Student: The target is a DUF3016 domain-containing protein from Pseudoalteromonas, with the sequence MKSLKLLTLVIGLSSVGIAQAGESTVKWQDFDNYRDVRAANQSPASFEKQITINFEKHFAKLAEKLPSGYKLNVEVADLDLAGAIEFSGAKKTRVIQPFHYPQIKLSYTVTNPQGEVVNHASEVLLKDRGYLDKIKRSTSRAFYYEKRLVTNWFNSKVLSNIS

The starting minibinder is MESLKERALKKAKEIPGLPPEFIEELSDEDLRKILEADIEGYAKYAKGGDKSSKKQADRMIEFLKELLQ

The two are predicted to dock like this:
Amino acid sequence: MKSLKLLTLVIGLSSVGIAQAGESTVKWQDFDNYRDVRAANQSPASFEKQITINFEKHFAKLAEKLPSGYKLNVEVADLDLAGAIEFSGAKKTRVIQPFHYPQIKLSYTVTNPQGEVVNHASEVLLKDRGYLDKIKRSTSRAFYYEKRLVTNWFNSKVLSNIS
Amino acid sequence: MESLKERALKKAKEIPGLPPEFIEELSDEDLRKILEADIEGYAKYAKGGDKSSKKQADRMIEFLKELLQ
Repeated sequence: MKSLKLLTLVIGLSSVGIAQAGESTVKWQDFDNYRDVRAANQSPASFEKQITINFEKHFAKLAEKLPSGYKLNVEVADLDLAGAIEFSGAKKTRVIQPFHYPQIKLSYTVTNPQGEVVNHASEVLLKDRGYLDKIKRSTSRAFYYEKRLVTNWFNSKVLSNIS
Repeated sequence: MESLKERALKKAKEIPGLPPEFIEELSDEDLRKILEADIEGYAKYAKGGDKSSKKQADRMIEFLKELLQ
């Protein structure tokens, strides 16, 4: 009896997962349309750039959990950052308080490799009224509360509903 | 030579809105985009402000340009 040796070729996947994973796009409206994206001690232009970079990277990181060829397309219809700008003398700071919970309104589609829409919703309001009750793992990270809110939405509404 | 991120980390206290933790999360390319947007913002402010505000903005622009190279 001949035994067939299965030669398992370990293909050196040199980090090609990025090219072989899901992708995302984010469409922003004019930031003046958003409820609260006010900068503290930096220029509004710099803060807006920080917002777009941080959120786009976060959506892209989440989209990598989708199968290859899938796309998550997001439009941010409104953004109300956690906390609020408070003024003390000549200084402004963003103060985190329980009643200033983060809110994000977004519309999205998920398309498969054939370009068919397999999941979508319009004007979904994300909010985390108890955001300070659950917390304190990495609050020093940029936009921690908003990123957590987006992650929870992605896991519950996007990733769980692609099949 | 030092990367932009290394230079920015050394001077993080002088860059409003970018504590070290935020800078560490960024690539050099993304950090450059943020700092370039900051220069543009200060340039607008210098154009429309009073004499003291113009001077502050111009000094910040000079600092950010030196940081970028």

Tutor: Every structure and every effect on binding here comes from computation, not experiment.

Student: Binder K33, in helix 3, lies against target K49. Does K33→E give better predicted affinity than the starting design has?

Tutor: Yes, better predicted affinity. E33 still lies against target K49, and although no salt bridge appears, exchanging like charges for opposite ones probably helps. This variant becomes the template, the best design so far, on which further replacements are made.

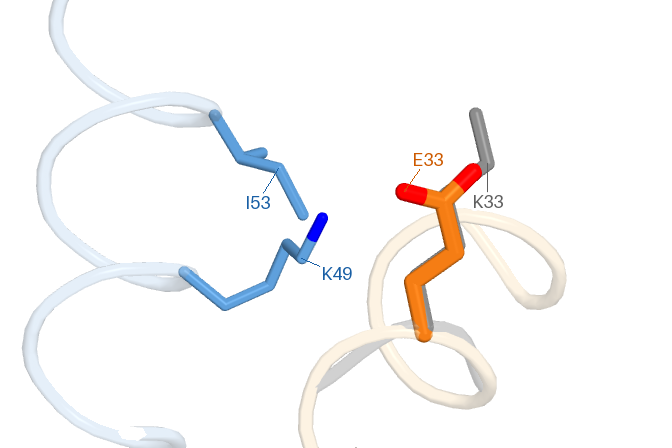
K33→E beside target K49 and I53, with the old side chain gray, the new one orange and target residues blue. These views use one predicted model apiece and draw its polar contacts as dashes; the description keeps to bonds found in a majority of the models.

Student: Binder E21, in helix 2, touches target S140. Is E21→Y expected to keep, gain or lose binding?

Tutor: It is likely to lose binding. Y21 touches target S140 and R141, and binder F22 picks up target Q50. However, R141 loses its contact with F22 and its salt bridge with binder E25, while binder P16 leaves target N41. The ring may displace better partners for the arginine. We keep E21.

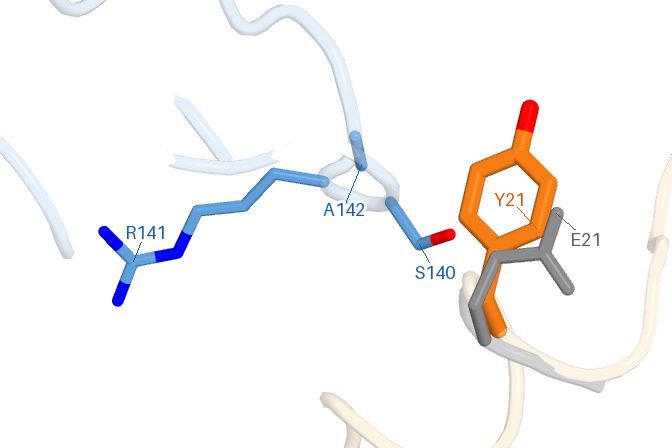
E21→Y with target S140, R141 and A142.

Student: Binder A37, in helix 3, packs against target K49. Following A37→Q, how does binding compare with the template's?

Tutor: It is predicted to be far worse, and the model finds no reliable way to seat the binder. Alanine probably fits close against the target helix, where glutamine lacks room. A37 stays.

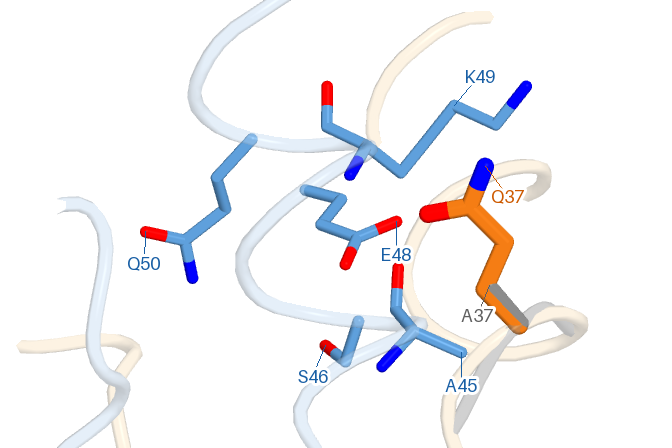
A37→Q, laid onto the template's pose, with target A45, S46, E48, K49 and Q50.

Student: Binder F22, in helix 2, rests on target R141 and A142. In helix 3, binder G41 grazes target S43 and binder Y42 has no consistent partner. What does F22→E + G41→S + Y42→Q do to affinity?

Tutor: It lowers predicted affinity sharply, leaving no trustworthy binding arrangement. Losing the aromatic ring is a plausible cause, but three simultaneous replacements cannot be told apart. None is kept.

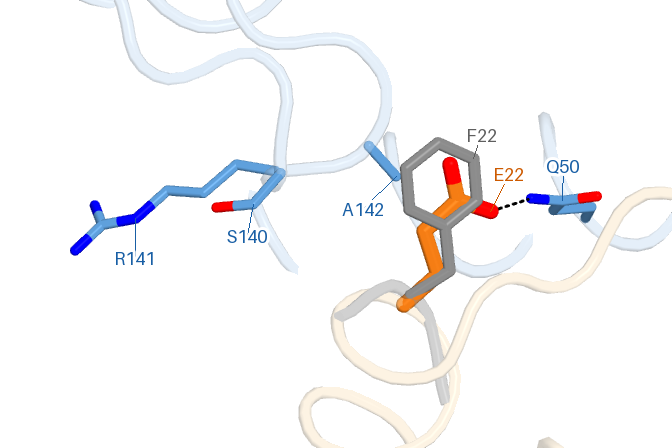
F22→E with target Q50, S140, R141 and A142.

Student: Binder D38, in helix 3, hydrogen bonds to target S43 and touches S46. Rate D38→E: helps, hurts, or neutral?

Tutor: It helps greatly in the prediction. E38 hydrogen bonds to target S43, through both its side chain and its backbone, and to S46, while packing against Q42 and S46. One extra methylene seems to bring the carboxylate within reach of these donors, outweighing a lost salt bridge between binder E25 and target K147. This is the new template.

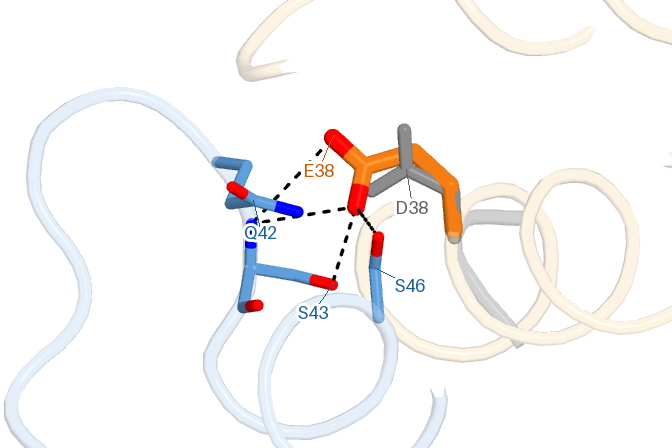
D38→E with target Q42, S43 and S46.

Student: What consequence does F22→D have, given that the binder's ring covers target R141 and A142?

Tutor: Predicted binding becomes weaker. D22 hardly reaches either residue. Binder L18 also loses target Q50, and binder E25 loses a hydrogen bond to the target's A142 backbone. An acid near arginine sounds attractive, but this spot apparently prefers a broad nonpolar surface. F22 stays.

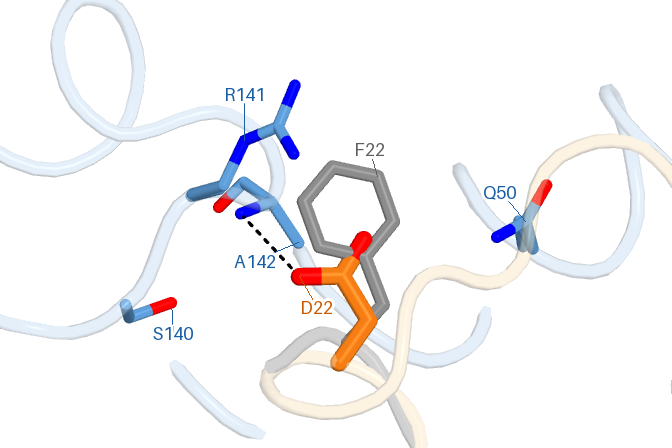
F22→D with target Q50, S140, R141 and A142.

Student: Binder E21 now only brushes target S140, and binder A37 lightly touches target S43, A45, S46 and K49. Binder E25, in helix 2, forms a salt bridge with target R141 and hydrogen bonds with K57 and A142. Does E21→D + E25→S + A37→V improve affinity?

Tutor: No, predicted affinity is far poorer, with no dependable pose. Serine cannot form that salt bridge, and valine may crowd the target helix, but neither effect is isolated. The template stands.

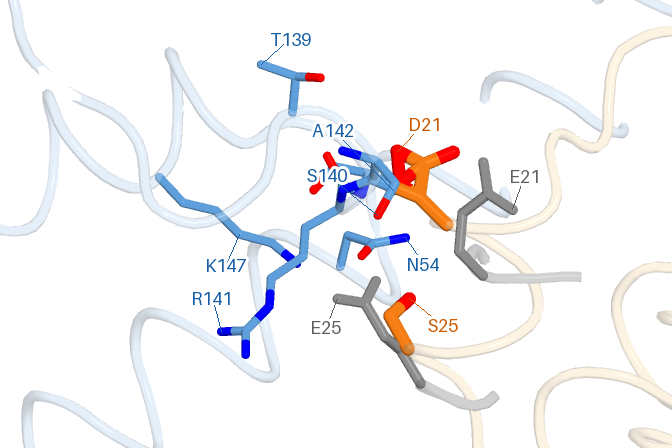
E25→S and E21→D with target N54, T139, S140, R141, A142 and K147.

Student: Binder P16, in the loop after helix 1, sits against target Q42. Should P16→I keep, gain or lose binding?

Tutor: It is likely to lose a great deal. Yet I16 touches both target N41 and Q42, and the backbone of binder I34 gains a hydrogen bond to target S46. The contacts don't explain the loss; perhaps proline's rigidity holds the loop in shape. We retain P16.

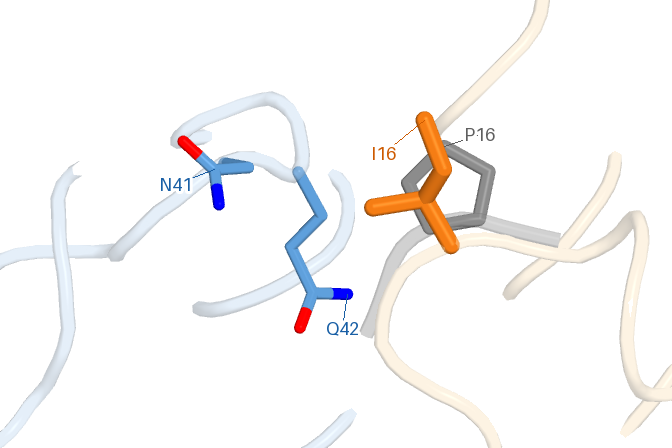
P16→I with target N41 and Q42.

Student: Binder F22 packs against target R141 and A142, binder A37 skims the target helix, and binder E38 bonds to target S43 and S46. Following F22→Y + A37→Q + E38→Q, how does the binder compare?

Tutor: It is predicted to bind far worse than the template, and no convincing complex emerges. A37→Q was very damaging alone and could suffice here, so we learn little about the other two. All are dropped.

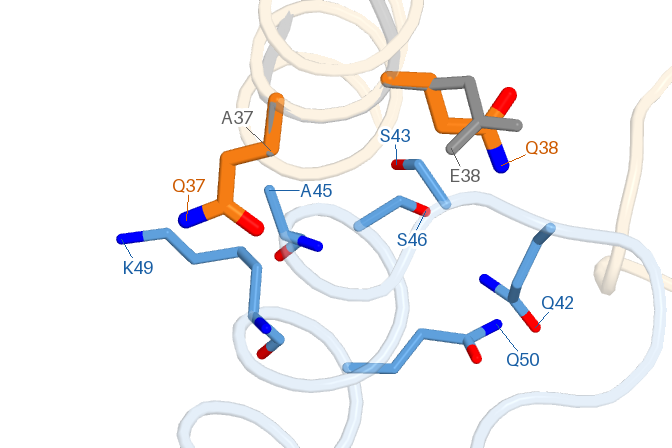
E38→Q and A37→Q, laid onto the template's pose, with target Q42, S43, A45, S46, K49 and Q50.

Student: Binder A12, in helix 1, has no regular contact with the target. What does A12→S do to affinity?

Tutor: Nothing meaningful; predicted affinity holds steady. S12 also stays clear of the target. Binder L18 loses its contact with target Q50, which suggests that contact is dispensable. The template keeps A12.

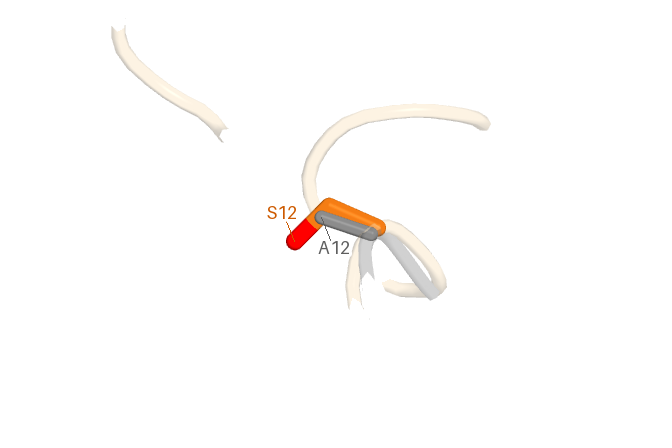
A12→S, with no target residue near enough to draw.

Student: Binder K47, in helix 3, also lacks a stable partner on the target. Does K47→A help, hurt, or is it neutral?

Tutor: It is predicted to be neutral. A47 makes no lasting contact either, and binder L18 again slips off target Q50. This lysine's charge seems to matter little to the interface. The template is unchanged.

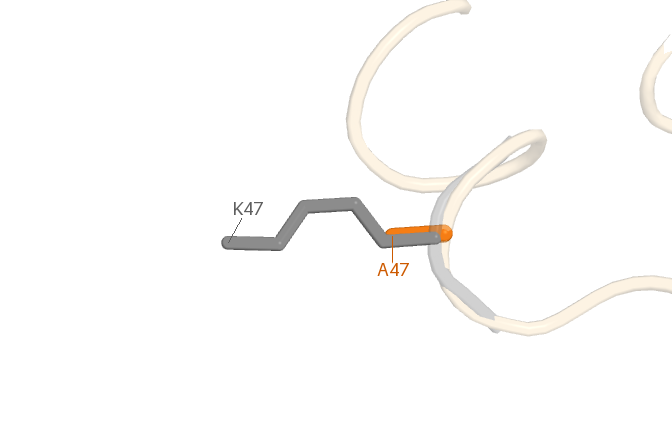
K47→A, with no target residue within drawing range.

Student: Back at binder P16, which meets target Q42, what consequence does P16→S have?

Tutor: Computed binding becomes much weaker. S16 touches target N41 and Q42, as isoleucine did, and binder L18 loses target Q50. Since a small polar residue and a larger nonpolar one both fare badly, proline's constraint on the backbone is the likelier asset. P16 remains.

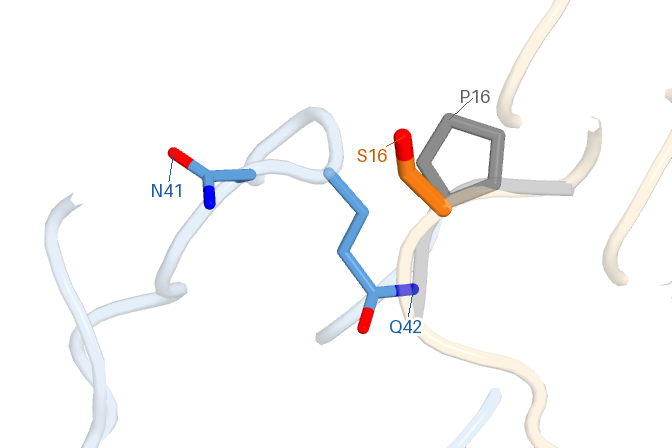
P16→S with target N41 and Q42.

Student: Binder F22 lies on target R141 and A142, binder E33 on target K49, and binder G41 just reaches target S43. Does F22→G + E33→N + G41→L give better affinity?

Tutor: No, predicted affinity is much poorer, and the binder's placement becomes uncertain. The variant removes a ring, removes a charge beside a target lysine and adds bulk near the target. Any of these could contribute, and none is carried forward.

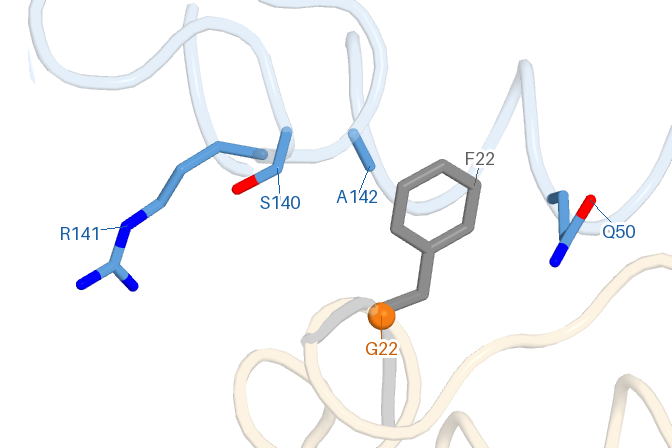
F22→G, laid onto the template's pose, with target Q50, S140, R141 and A142.

Student: Binder L26, in the loop between helices 2 and 3, makes only glancing contact with target I53 and K57. Is L26→T expected to keep, gain or lose binding?

Tutor: It is likely to lose heavily, with no credible pose remaining. Such light contacts hardly explain that. Leucine may support the binder's own fold, positioning nearby E25 and D30 in a way that the smaller, more polar threonine cannot. L26 stays.

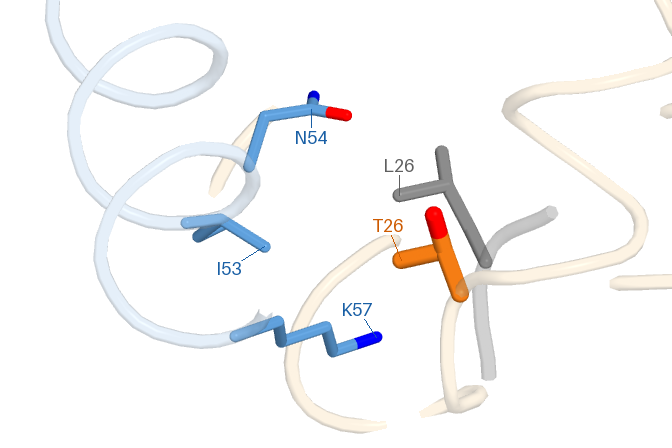
L26→T with target I53, N54 and K57.

Student: Binder G17, in the first loop, hydrogen bonds through its backbone to target Q50. Following G17→N, how does binding compare?

Tutor: It is modelled as far worse than the template's. N17 touches target Q42 and the bond to Q50 disappears. Binder P16 loses target Q42 and binder L18 loses Q50, although binder E25 regains its salt bridge with target K147. Adding a side chain probably shifts the whole loop, so we keep glycine.

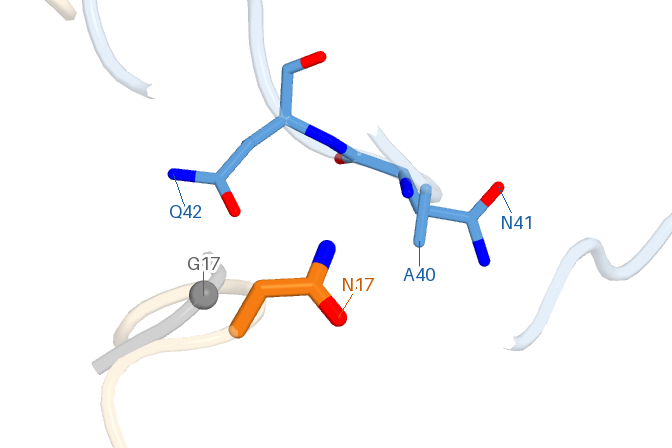
G17→N with target A40, N41 and Q42.

Student: Binder E38 hydrogen bonds to target S43 and S46 and packs against Q42. What does E38→H do to affinity?

Tutor: It lowers predicted affinity greatly. H38 touches only target S46, with none of those hydrogen bonds. Binder E33 and I34 lose target K49, and binder L18 loses Q50; the E25 bridge to target K147 returns without compensating. Histidine, like aspartate, seems unable to match glutamate's reach and geometry. E38 stays.

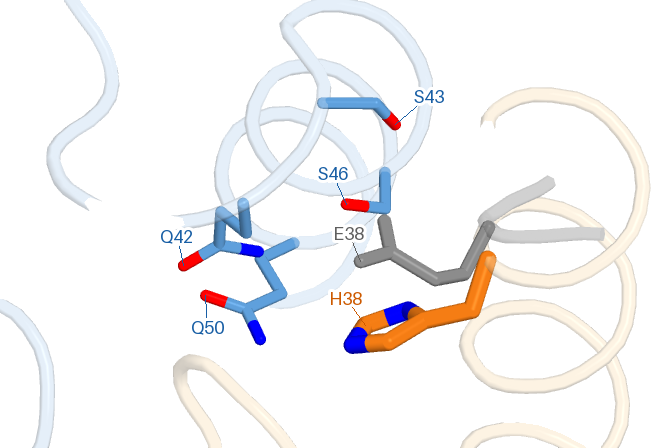
E38→H with target Q42, S43, S46 and Q50.

Student: In helix 3, binder D30 touches target I53 and forms a salt bridge with K57. Binder Y42 brushes target N41, and binder K47 has no steady partner. Rate D30→E + Y42→Q + K47→A: helps, hurts, or neutral?

Tutor: The set is predicted to help. E30 keeps the bridge and packs against both target I53 and K57, and binder E38 adds packing against target S43. Binder Q42 and A47 make no persistent contacts. The longer acid is a plausible contributor, and K47→A was neutral alone, but the effects at 30 and 42 are not separated. All three enter the template.

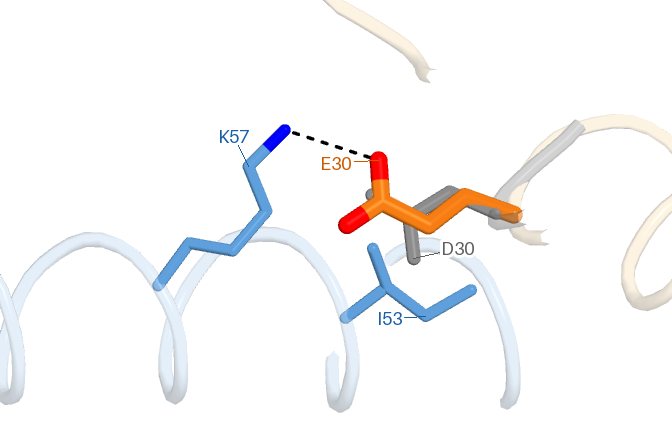
D30→E with target I53 and K57.

Student: Binder Y45, in helix 3, lightly touches target Q42, S43 and P44. What consequence does Y45→R have?

Tutor: Predicted binding becomes stronger, and this variant becomes the template. R45 has no consistent contact with the target, so the contacts don't account for the gain. Arginine may favor the binder's helix, or the tyrosine may have been slightly in the way.

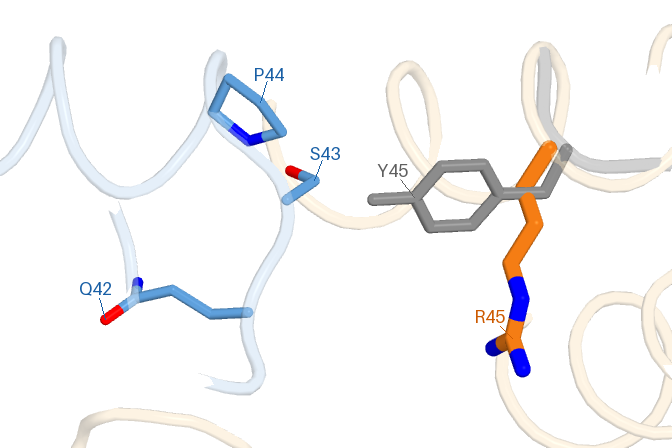
Y45→R with target Q42, S43 and P44.

Student: Which design is best overall?

Tutor: That one, carrying D30→E + K33→E + D38→E + Y42→Q + Y45→R + K47→A. It has a confidently modelled interface and is predicted to bind far better than the starting design. Its sequence is MESLKERALKKAKEIPGLPPEFIEELSDEELREILEAEIEGQAKRAAGGDKSSKKQADRMIEFLKELLQ

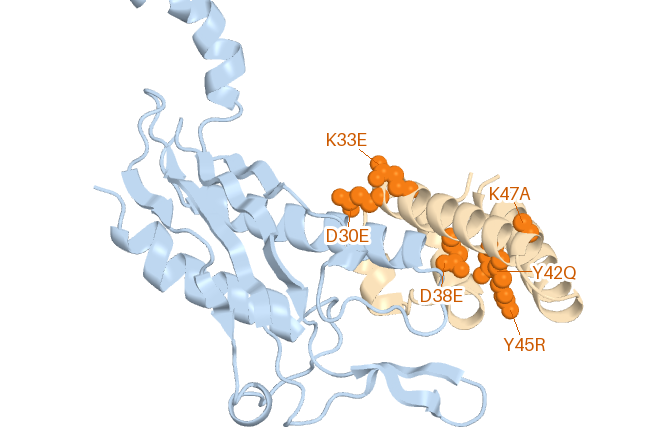
The whole final complex, with the target pale blue, the binder pale orange and side chains that differ from the start as orange spheres.

Student: What does this target want from a binder?

Tutor: The predictions favor well-placed acids. The clearest is glutamate at binder 38, long enough to bond with target S43 and S46. Binder E33 faces target K49, binder E30 pairs with target K57, and binder E25 pairs with target R141, though the last two are never changed alone.

Between those charges, they favor close nonpolar packing: binder F22 on target R141 and A142, a small alanine at binder 37 against target S46 and K49, and the untested binder I34 against target K49, Q50 and I53. Binder P16, G17 and L26 are best preserved, probably for the shape they give the loops. Binder 12 and 47 tolerate the replacements tried, and arginine is preferred to tyrosine at 45.

On the binder, the predictions argue against lysine at 33, tyrosine at 21, aspartate at 22, bulk at 17 or 37, and aspartate or histidine at 38. Extra contacts alone do not signal better predicted binding, as isoleucine at 16 shows.